# Nanobody variants against a DUF3850 domain-containing protein

Target, a DUF3850 domain-containing protein: MFHELKILPEHFEPVLAGVKLAELRLNDRNFKVDDTLCLREYENGGYTGRIVYRRVIHVADVGAYLPGYVLLSMED

Starting nanobody (VHH), numbered sequentially along the chain: QVQLVESGGGLVQPGGSLRLSCAASGFTISDYNMTWVRQAPGKGPEWIAAILNGGKTYRTDSTKGRFTISRDNAKNTLYLQMTSLKPEDTALYYCAKDGGGRGLRDFEYRGPGTQVTVSS

Backbone model:
Amino acid sequence: MFHELKILPEHFEPVLAGVKLAELRLNDRNFKVDDTLCLREYENGGYTGRIVYRRVIHVADVGAYLPGYVLLSMED
Amino acid sequence: QVQLVESGGGLVQPGGSLRLSCAASGFTISDYNMTWVRQAPGKGPEWIAAILNGGKTYRTDSTKGRFTISRDNAKNTLYLQMTSLKPEDTALYYCAKDGGGRGLRDFEYRGPGTQVTVSS
């Protein structure tokens, strides 16, 4: 499955650099291992044009801390 | 030096077809995820299609299946086959190298683009 997601610049930069290896998201898309995340940089109501692709390698249910959310571990 | 150069744009009648090319140098295109993006005047960039390094392709629903991304690894060239062109497809089309992954050498690169104009 392929998911287009908005990401703010302050989170985009560490993902691009390979330092940020996870995304915390509302599981409104039923994220699964091997899904592709298309992270599109989004700032002040518009896309900047920068994009990074990551593959989901683990889905952690964090509902005990934040109902409805998952922590997505990702690699390129 | 990483470089992307798009070509194949131009003026075309509604219903027409074009094949855009993106010639890559300085890197091997099949090792990276590659993307086509378009930008119409006064609009933000619109993601059109991607071909991932494993060969899987994805495309935006907004073009309703009229555009197909492909690549020729021997020519190190990315393509966008556009069919049934409409005036709303008028835009600058550019390709982009996704520099994803941890600690990669370069930021994401894009080419200067090729203009597509669909007008009667």

All structures were predicted, and each effect reported here came from scoring a modelled interface rather than from measurement.

## 1. F107K

The F107K mutant outperformed the starting design in silico. Neither side chain at this CDR3 position made a persistent contact with the target, but the neighboring binder residue E108 gained packing and a salt bridge with target R50. The benefit may therefore have been indirect, through a change in how the loop sat. This mutant became the parent.

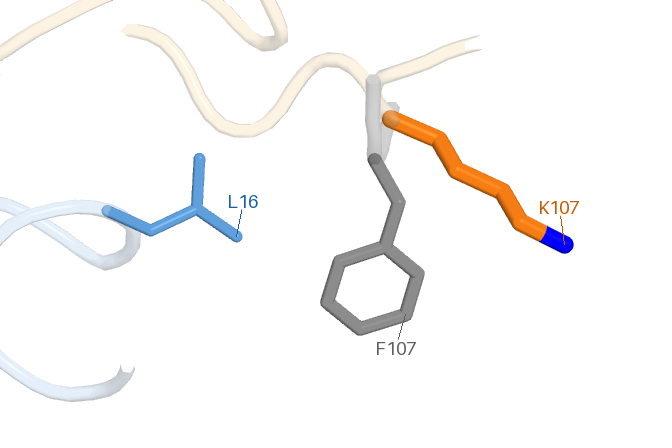
F107K near target L16, with the old side chain in gray, the new one in orange and the target in blue. Dashes in these pictures mark polar contacts in a single prediction; the text goes by what most predictions agree on, which may be fewer bonds.

## 2. E108P

Replacement E108P in CDR3 was predicted to be harmless but no help. The glutamate had lain against target R50 and formed a salt bridge with it, whereas proline rested on target L16. A new nonpolar contact plausibly offset the lost charge pair. The parent was retained.

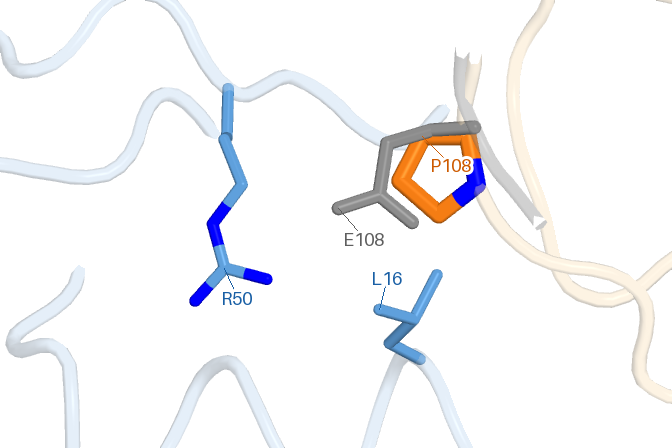
E108P with target residues L16 and R50.

## 3. G101Y

G101Y was computed to be neutral. In the parent, this CDR3 glycine only grazed target L16 and D76. Tyrosine packed against D76 and added a backbone hydrogen bond to it, but the closer contact brought no evident advantage, and the replacement was not kept.

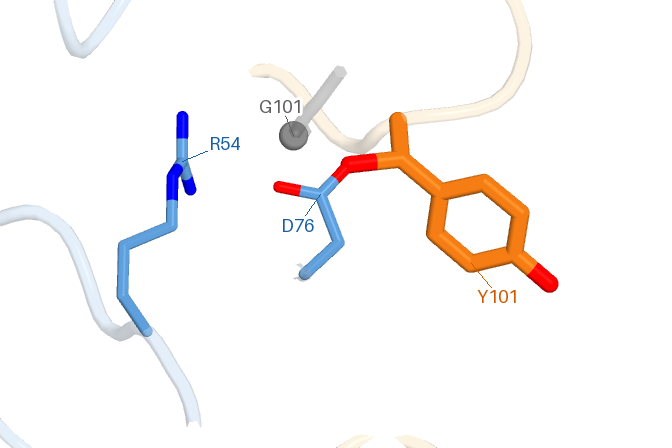
G101Y with target residues R54 and D76.

## 4. L52Y and G101N

The double mutant L52Y/G101N was far inferior to the parent by the score. L52 in CDR2 had rested against target Y53, while G101 in CDR3 had been marginal to the interface. The mutant could not be placed reliably on the target, so its contacts were unknown. Crowding of Y53 by the larger ring at position 52 was one possibility, although the two effects could not be separated. Both replacements were dropped.

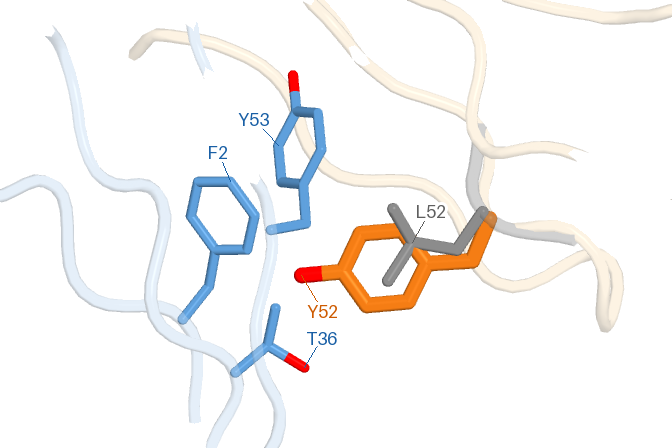
L52Y, overlaid on the parent's pose, with target F2, T36 and Y53.

## 5. L104V

With L104V, the design performed about as well as the parent in silico. The CDR3 leucine had only brushed target D76, and the shorter valine made no consistent contact. Little was apparently at stake in trimming this side chain, and the parent stayed unchanged.

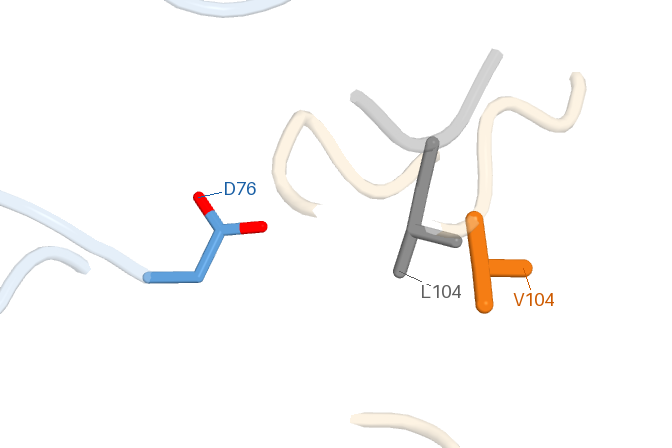
L104V with target residue D76.

## 6. Y58K

Y58K was predicted to be very harmful and was discarded. The CDR2 tyrosine had packed against target F2, and with lysine no dependable binding mode emerged. A flexible, charged side chain was probably a poor substitute for a broad ring lying against a phenylalanine.

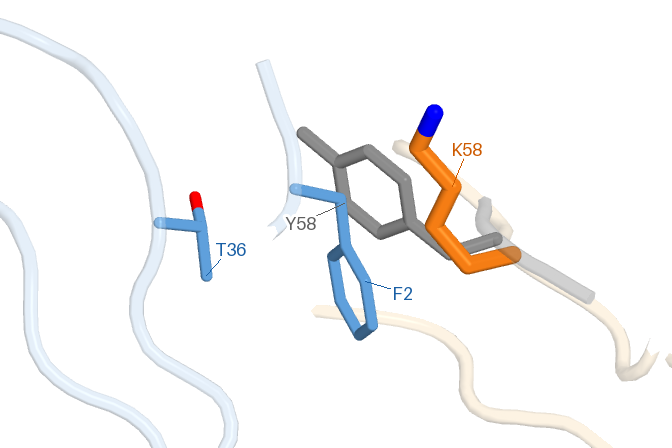
Y58K with target residues F2 and T36.

## 7. G99E

The G99E mutant underperformed the parent in silico by a wide margin. G99 in CDR3 had made only glancing contact with target L16, and the mutant's placement was uncertain. So slight a contact did not explain the loss. Glycine may have been needed for its small size or backbone freedom, and a carboxylate would also be ill suited beside leucine. G99 was retained.

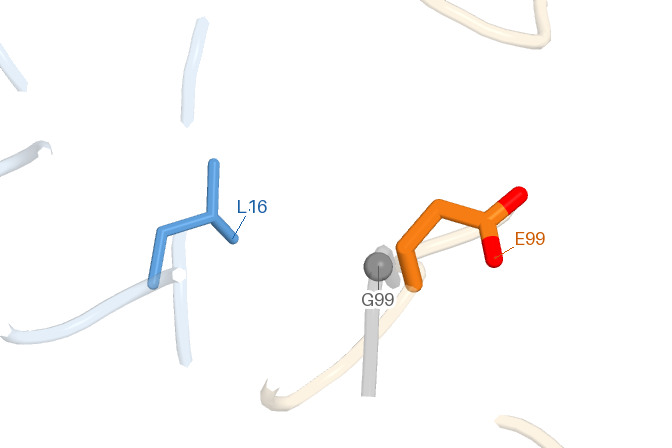
G99E with target residue L16.

## 8. L52W

Replacement L52W was computed to be strongly unfavorable and was not adopted. Leucine had sat against target Y53, whereas tryptophan left the complex without a well-defined arrangement. This single replacement suggested that there was too little room for a large aromatic group, in keeping with the earlier mutant containing L52Y.

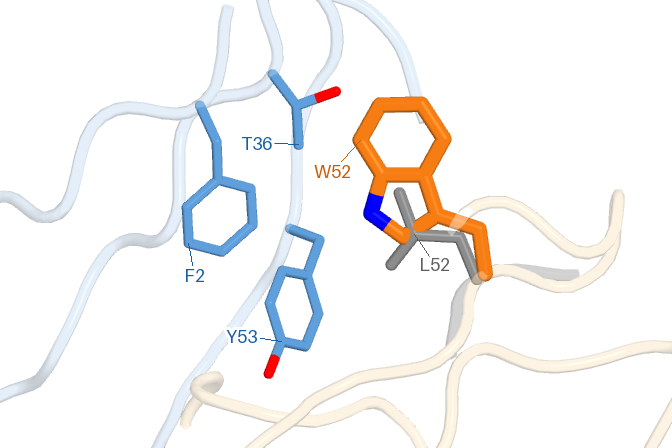
L52W, overlaid on the parent's pose, with target F2, T36 and Y53.

## 9. E108D

By the score, E108D was superior to the parent. Aspartate preserved the salt bridge with target R50, while its packing shifted from R50 to target L16. Shorter by one methylene group, it appeared to combine the charge pairing of glutamate with the L16 contact seen for proline. The mutant, carrying F107K and E108D, became the parent.

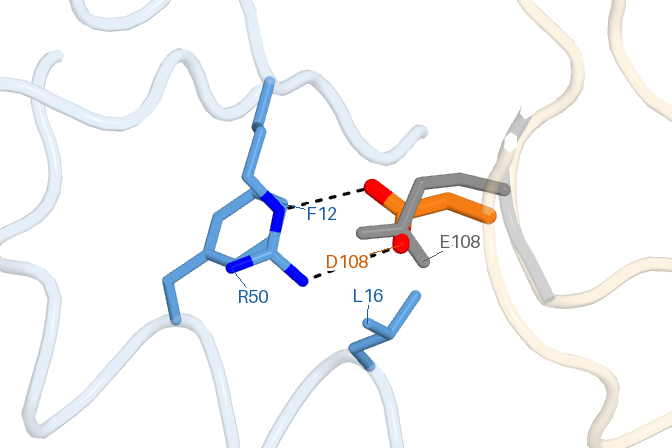
E108D with target residues F12, L16 and R50.

## 10. Y58V

Y58V greatly underperformed the new parent in silico. In that parent, Y58 lay against target F2 and also hydrogen-bonded to target T36. Valine still reached F2 but had no hydroxyl for the hydrogen bond, and the salt bridge between binder D108 and target R50 disappeared as well. Together with Y58K, this implied that neither a polar nor a simply hydrophobic side chain could stand in for tyrosine, which was kept.

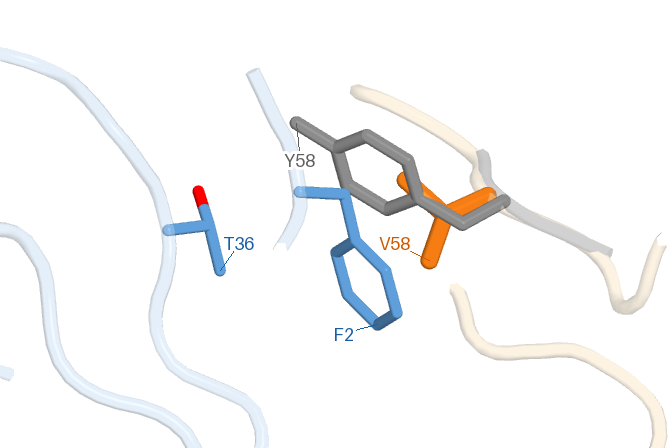
Y58V with target residues F2 and T36.

## 11. L52G

The L52G replacement was predicted to be severely harmful. It removed the side chain that had met target Y53, and no reliable complex was obtained. Since both enlargement and removal fared badly, position 52 seemed to call for a medium-sized nonpolar group that filled the space beside Y53. Leucine remained in place.

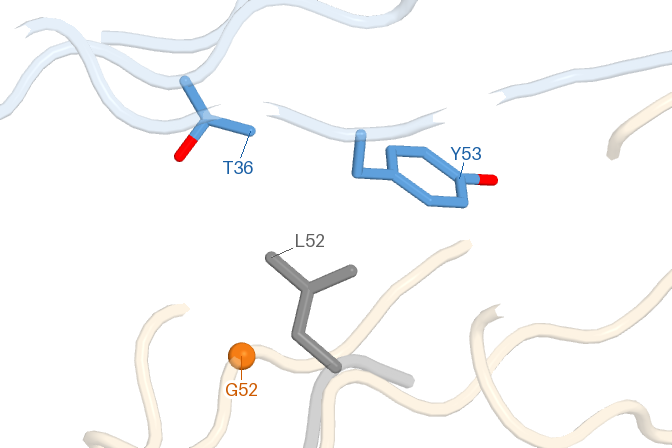
L52G with target residues T36 and Y53.

## 12. Y58I and R105L

Combining Y58I with R105L was computed to be highly unfavorable. Binder Y58 had engaged target F2 and T36. R105 in CDR3 had lain against target G18 and formed a salt bridge with target D76, though close to the like charge of target R54. The mutant had no trustworthy pose. Earlier results at position 58 made loss of the tyrosine a plausible cause, but R105L could have contributed, and neither was carried forward.

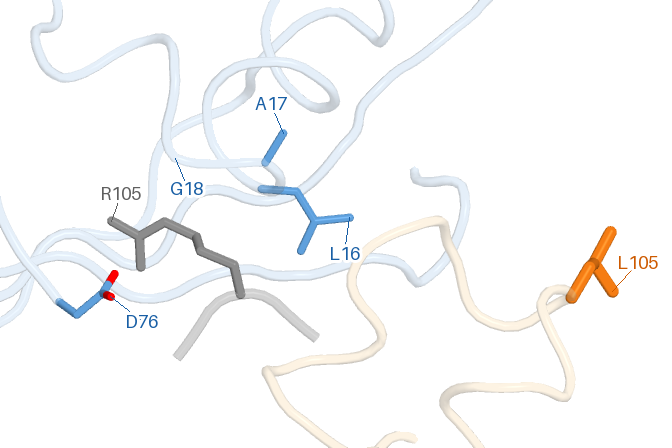
R105L, overlaid on the parent's pose, with target L16, A17, G18 and D76.

## 13. G99N and G103P

The G99N/G103P mutant was much inferior by the score and was set aside. The two CDR3 glycines had only skimmed target L16 and D76, respectively, and the mutant's position on the target was unresolved. Adding a side chain at 99 and a backbone-constraining ring at 103 may have distorted the loop, though the effect could not be assigned to either alone.

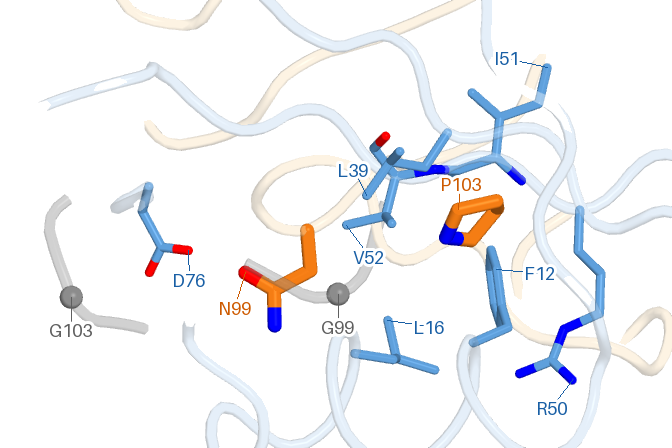
G99N and G103P, overlaid on the parent's pose, with target residues including L16, R50, V52 and D76.

## 14. G99H and L104I

Together, G99H and L104I were predicted to be very harmful. The parent had light contacts from G99 to target L16 and from L104 to target D76, while the mutant gave no credible docked arrangement. Because valine had been tolerated at 104 and glutamate had not at 99, histidine was the likelier cause, although it was not tested alone. The parent was retained.

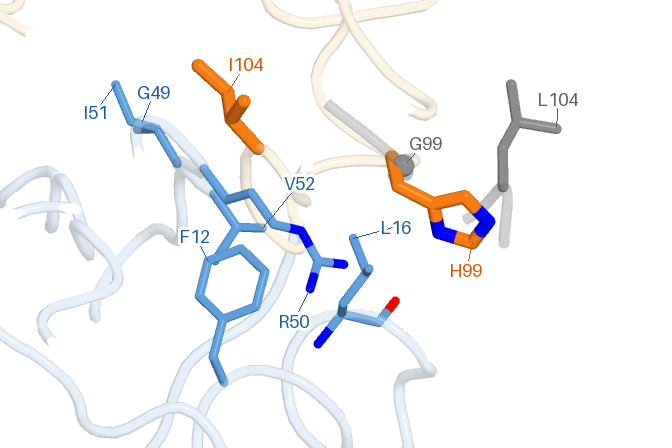
G99H and L104I, overlaid on the parent's pose, with target residues including F12, L16, R50 and V52.

## 15. D98R and R105I

The mutant bearing D98R and R105I underperformed heavily in silico. D98 in CDR3 had hydrogen-bonded to the backbone of target Y53, and binder R105 had paired with target D76. New contacts could not be assigned with confidence. Arginine reversed the charge at 98 and could not accept a hydrogen bond as a carboxylate does, while isoleucine removed the charge at 105. Either might have mattered, and both were discarded.

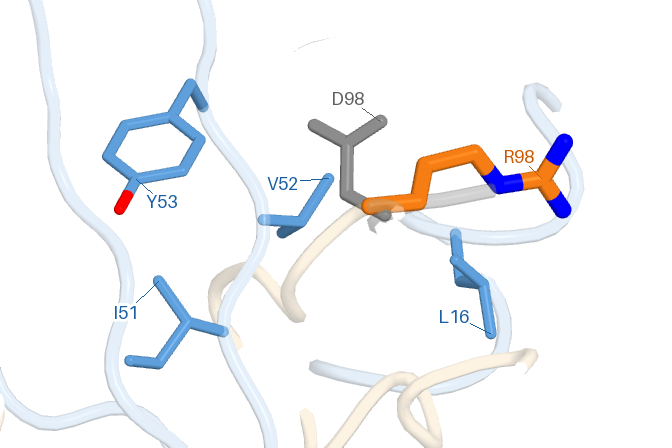
D98R, overlaid on the parent's pose, with target L16, I51, V52 and Y53.

## 16. R105K and D106G

The R105K/D106G mutant outperformed the parent in silico. Lysine only grazed target L16, giving up the arginine's contacts with target G18 and D76 but also its proximity to the positive target R54. Binder D106 had made no stable contact, and glycine there lightly touched target L16 and A17.

Elsewhere, binder D98 gained a salt bridge with target R54, binder T35 packed against target Y53, and binder P45 met target T48, although binder W47 lost contact with target C38. Relief of charge repulsion and a more flexible loop may have let the interface settle, but neither replacement could be credited separately. Both were carried into the new parent.

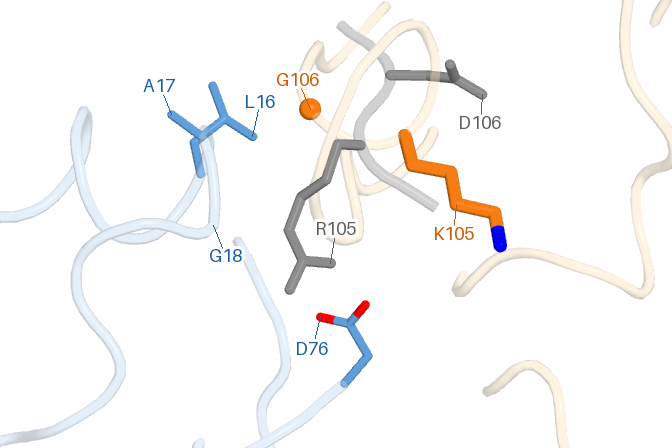
R105K and D106G with target residues L16, A17, G18 and D76.

## 17. K105V

K105V was computed to be unfavorable and was not kept. The lysine's faint contact with target L16 vanished, as did the packing of binder P45 against target T48. The local contacts explained little, although a β-branched, nonpolar residue might have altered the shape of CDR3.

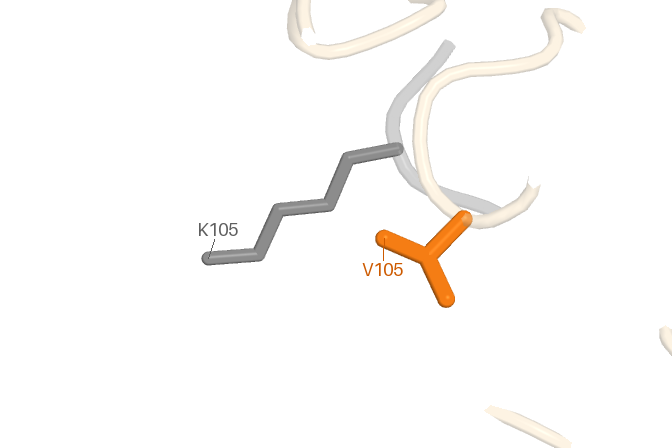
Close-up of K105V, with no target residue near enough to be drawn.

## 18. D108E

The reversion D108E was inferior to the parent by the score. Aspartate had both touched target L16 and formed a salt bridge with target R50, whereas glutamate in this background merely lay against R50. The result agreed with mutant 9 and suggested that side-chain length mattered even at equal charge. D108 was retained.

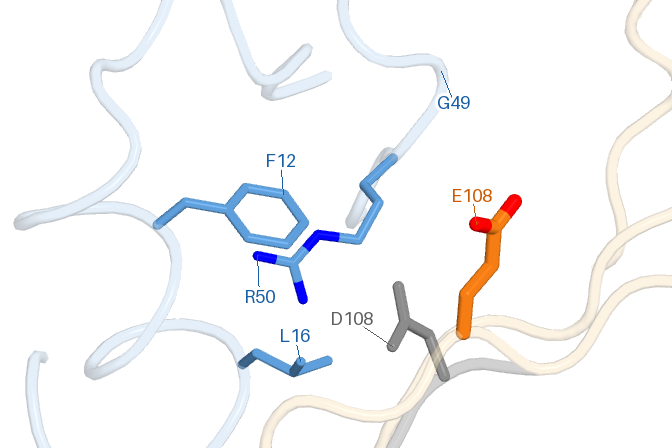
D108E with target residues F12, L16, G49 and R50.

## 19. D98Q

Replacement D98Q was predicted to be harmful. Glutamine kept the contact with target V52 and the hydrogen bond to the backbone of target Y53, but lost the packing against Y53 and the salt bridge with target R54. Binder T35, P45 and D108 also ceased to pack against target Y53, T48 and L16, respectively. The short, charged aspartate thus appeared to help seat the wider interface, and it was kept.

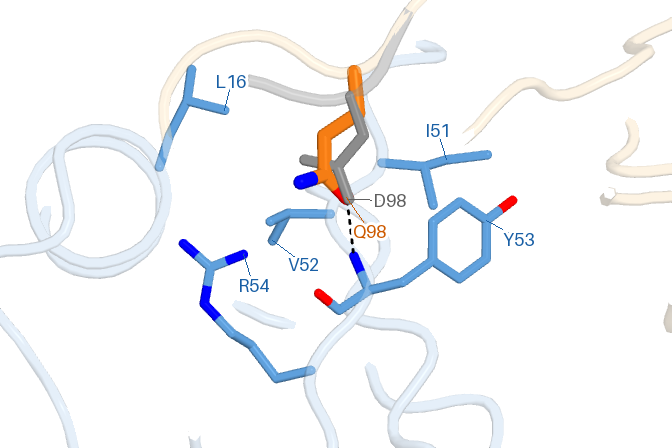
D98Q with target residues L16, I51, V52, Y53 and R54.

## Final design and predicted preferences

The best design was mutant 16, which carried R105K, D106G, F107K and E108D. It was far superior to the starting design by the score, and its interface was predicted with moderate confidence.

Final sequence: QVQLVESGGGLVQPGGSLRLSCAASGFTISDYNMTWVRQAPGKGPEWIAAILNGGKTYRTDSTKGRFTISRDNAKNTLYLQMTSLKPEDTALYYCAKDGGGRGLKGKDYRGPGTQVTVSS

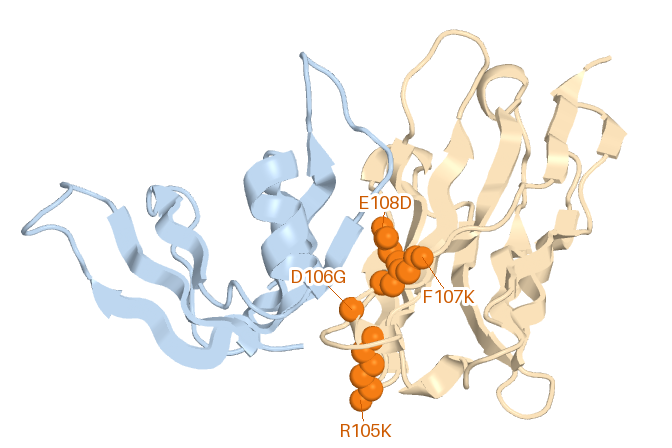
The final complex, with the target in pale blue, the binder in pale orange and the side chains that differ from the start as orange spheres.

The modelled interface centered on Y53, in a strand of the target. Binder N33, T35, A50, L52 and D98 packed around it, and binder T35 and W47 hydrogen-bonded to it. The framework contributed substantially: W47 also lay against target F2, E4, R40 and I51, while P45 met target Y47, T48 and G49 and made a backbone hydrogen bond to target R40. Binder positions 33, 35, 45, 47 and 50 were never varied, so their preferences remained untested.

In CDR2, the predictions favored a medium-sized nonpolar leucine at 52 beside target Y53, and tyrosine at 58 against target F2. In CDR3, they favored short acidic side chains facing target arginines, with D98 engaging R54 and the Y53 backbone, and D108 engaging R50 and L16. Glycine at 99, lysine at 107 and the K105/G106 pair were also preferred despite little direct contact, possibly through their influence on the loop. Tyrosine at 101 and valine at 104 were tolerated without benefit.

The predictions argued against a bulky ring or glycine at binder position 52, lysine or an aliphatic residue at 58, and valine at 105. They also disfavored losing the negative charge at 98 and lengthening the acid at 108, and every mutant that added a side chain at 99 fared far worse than its parent.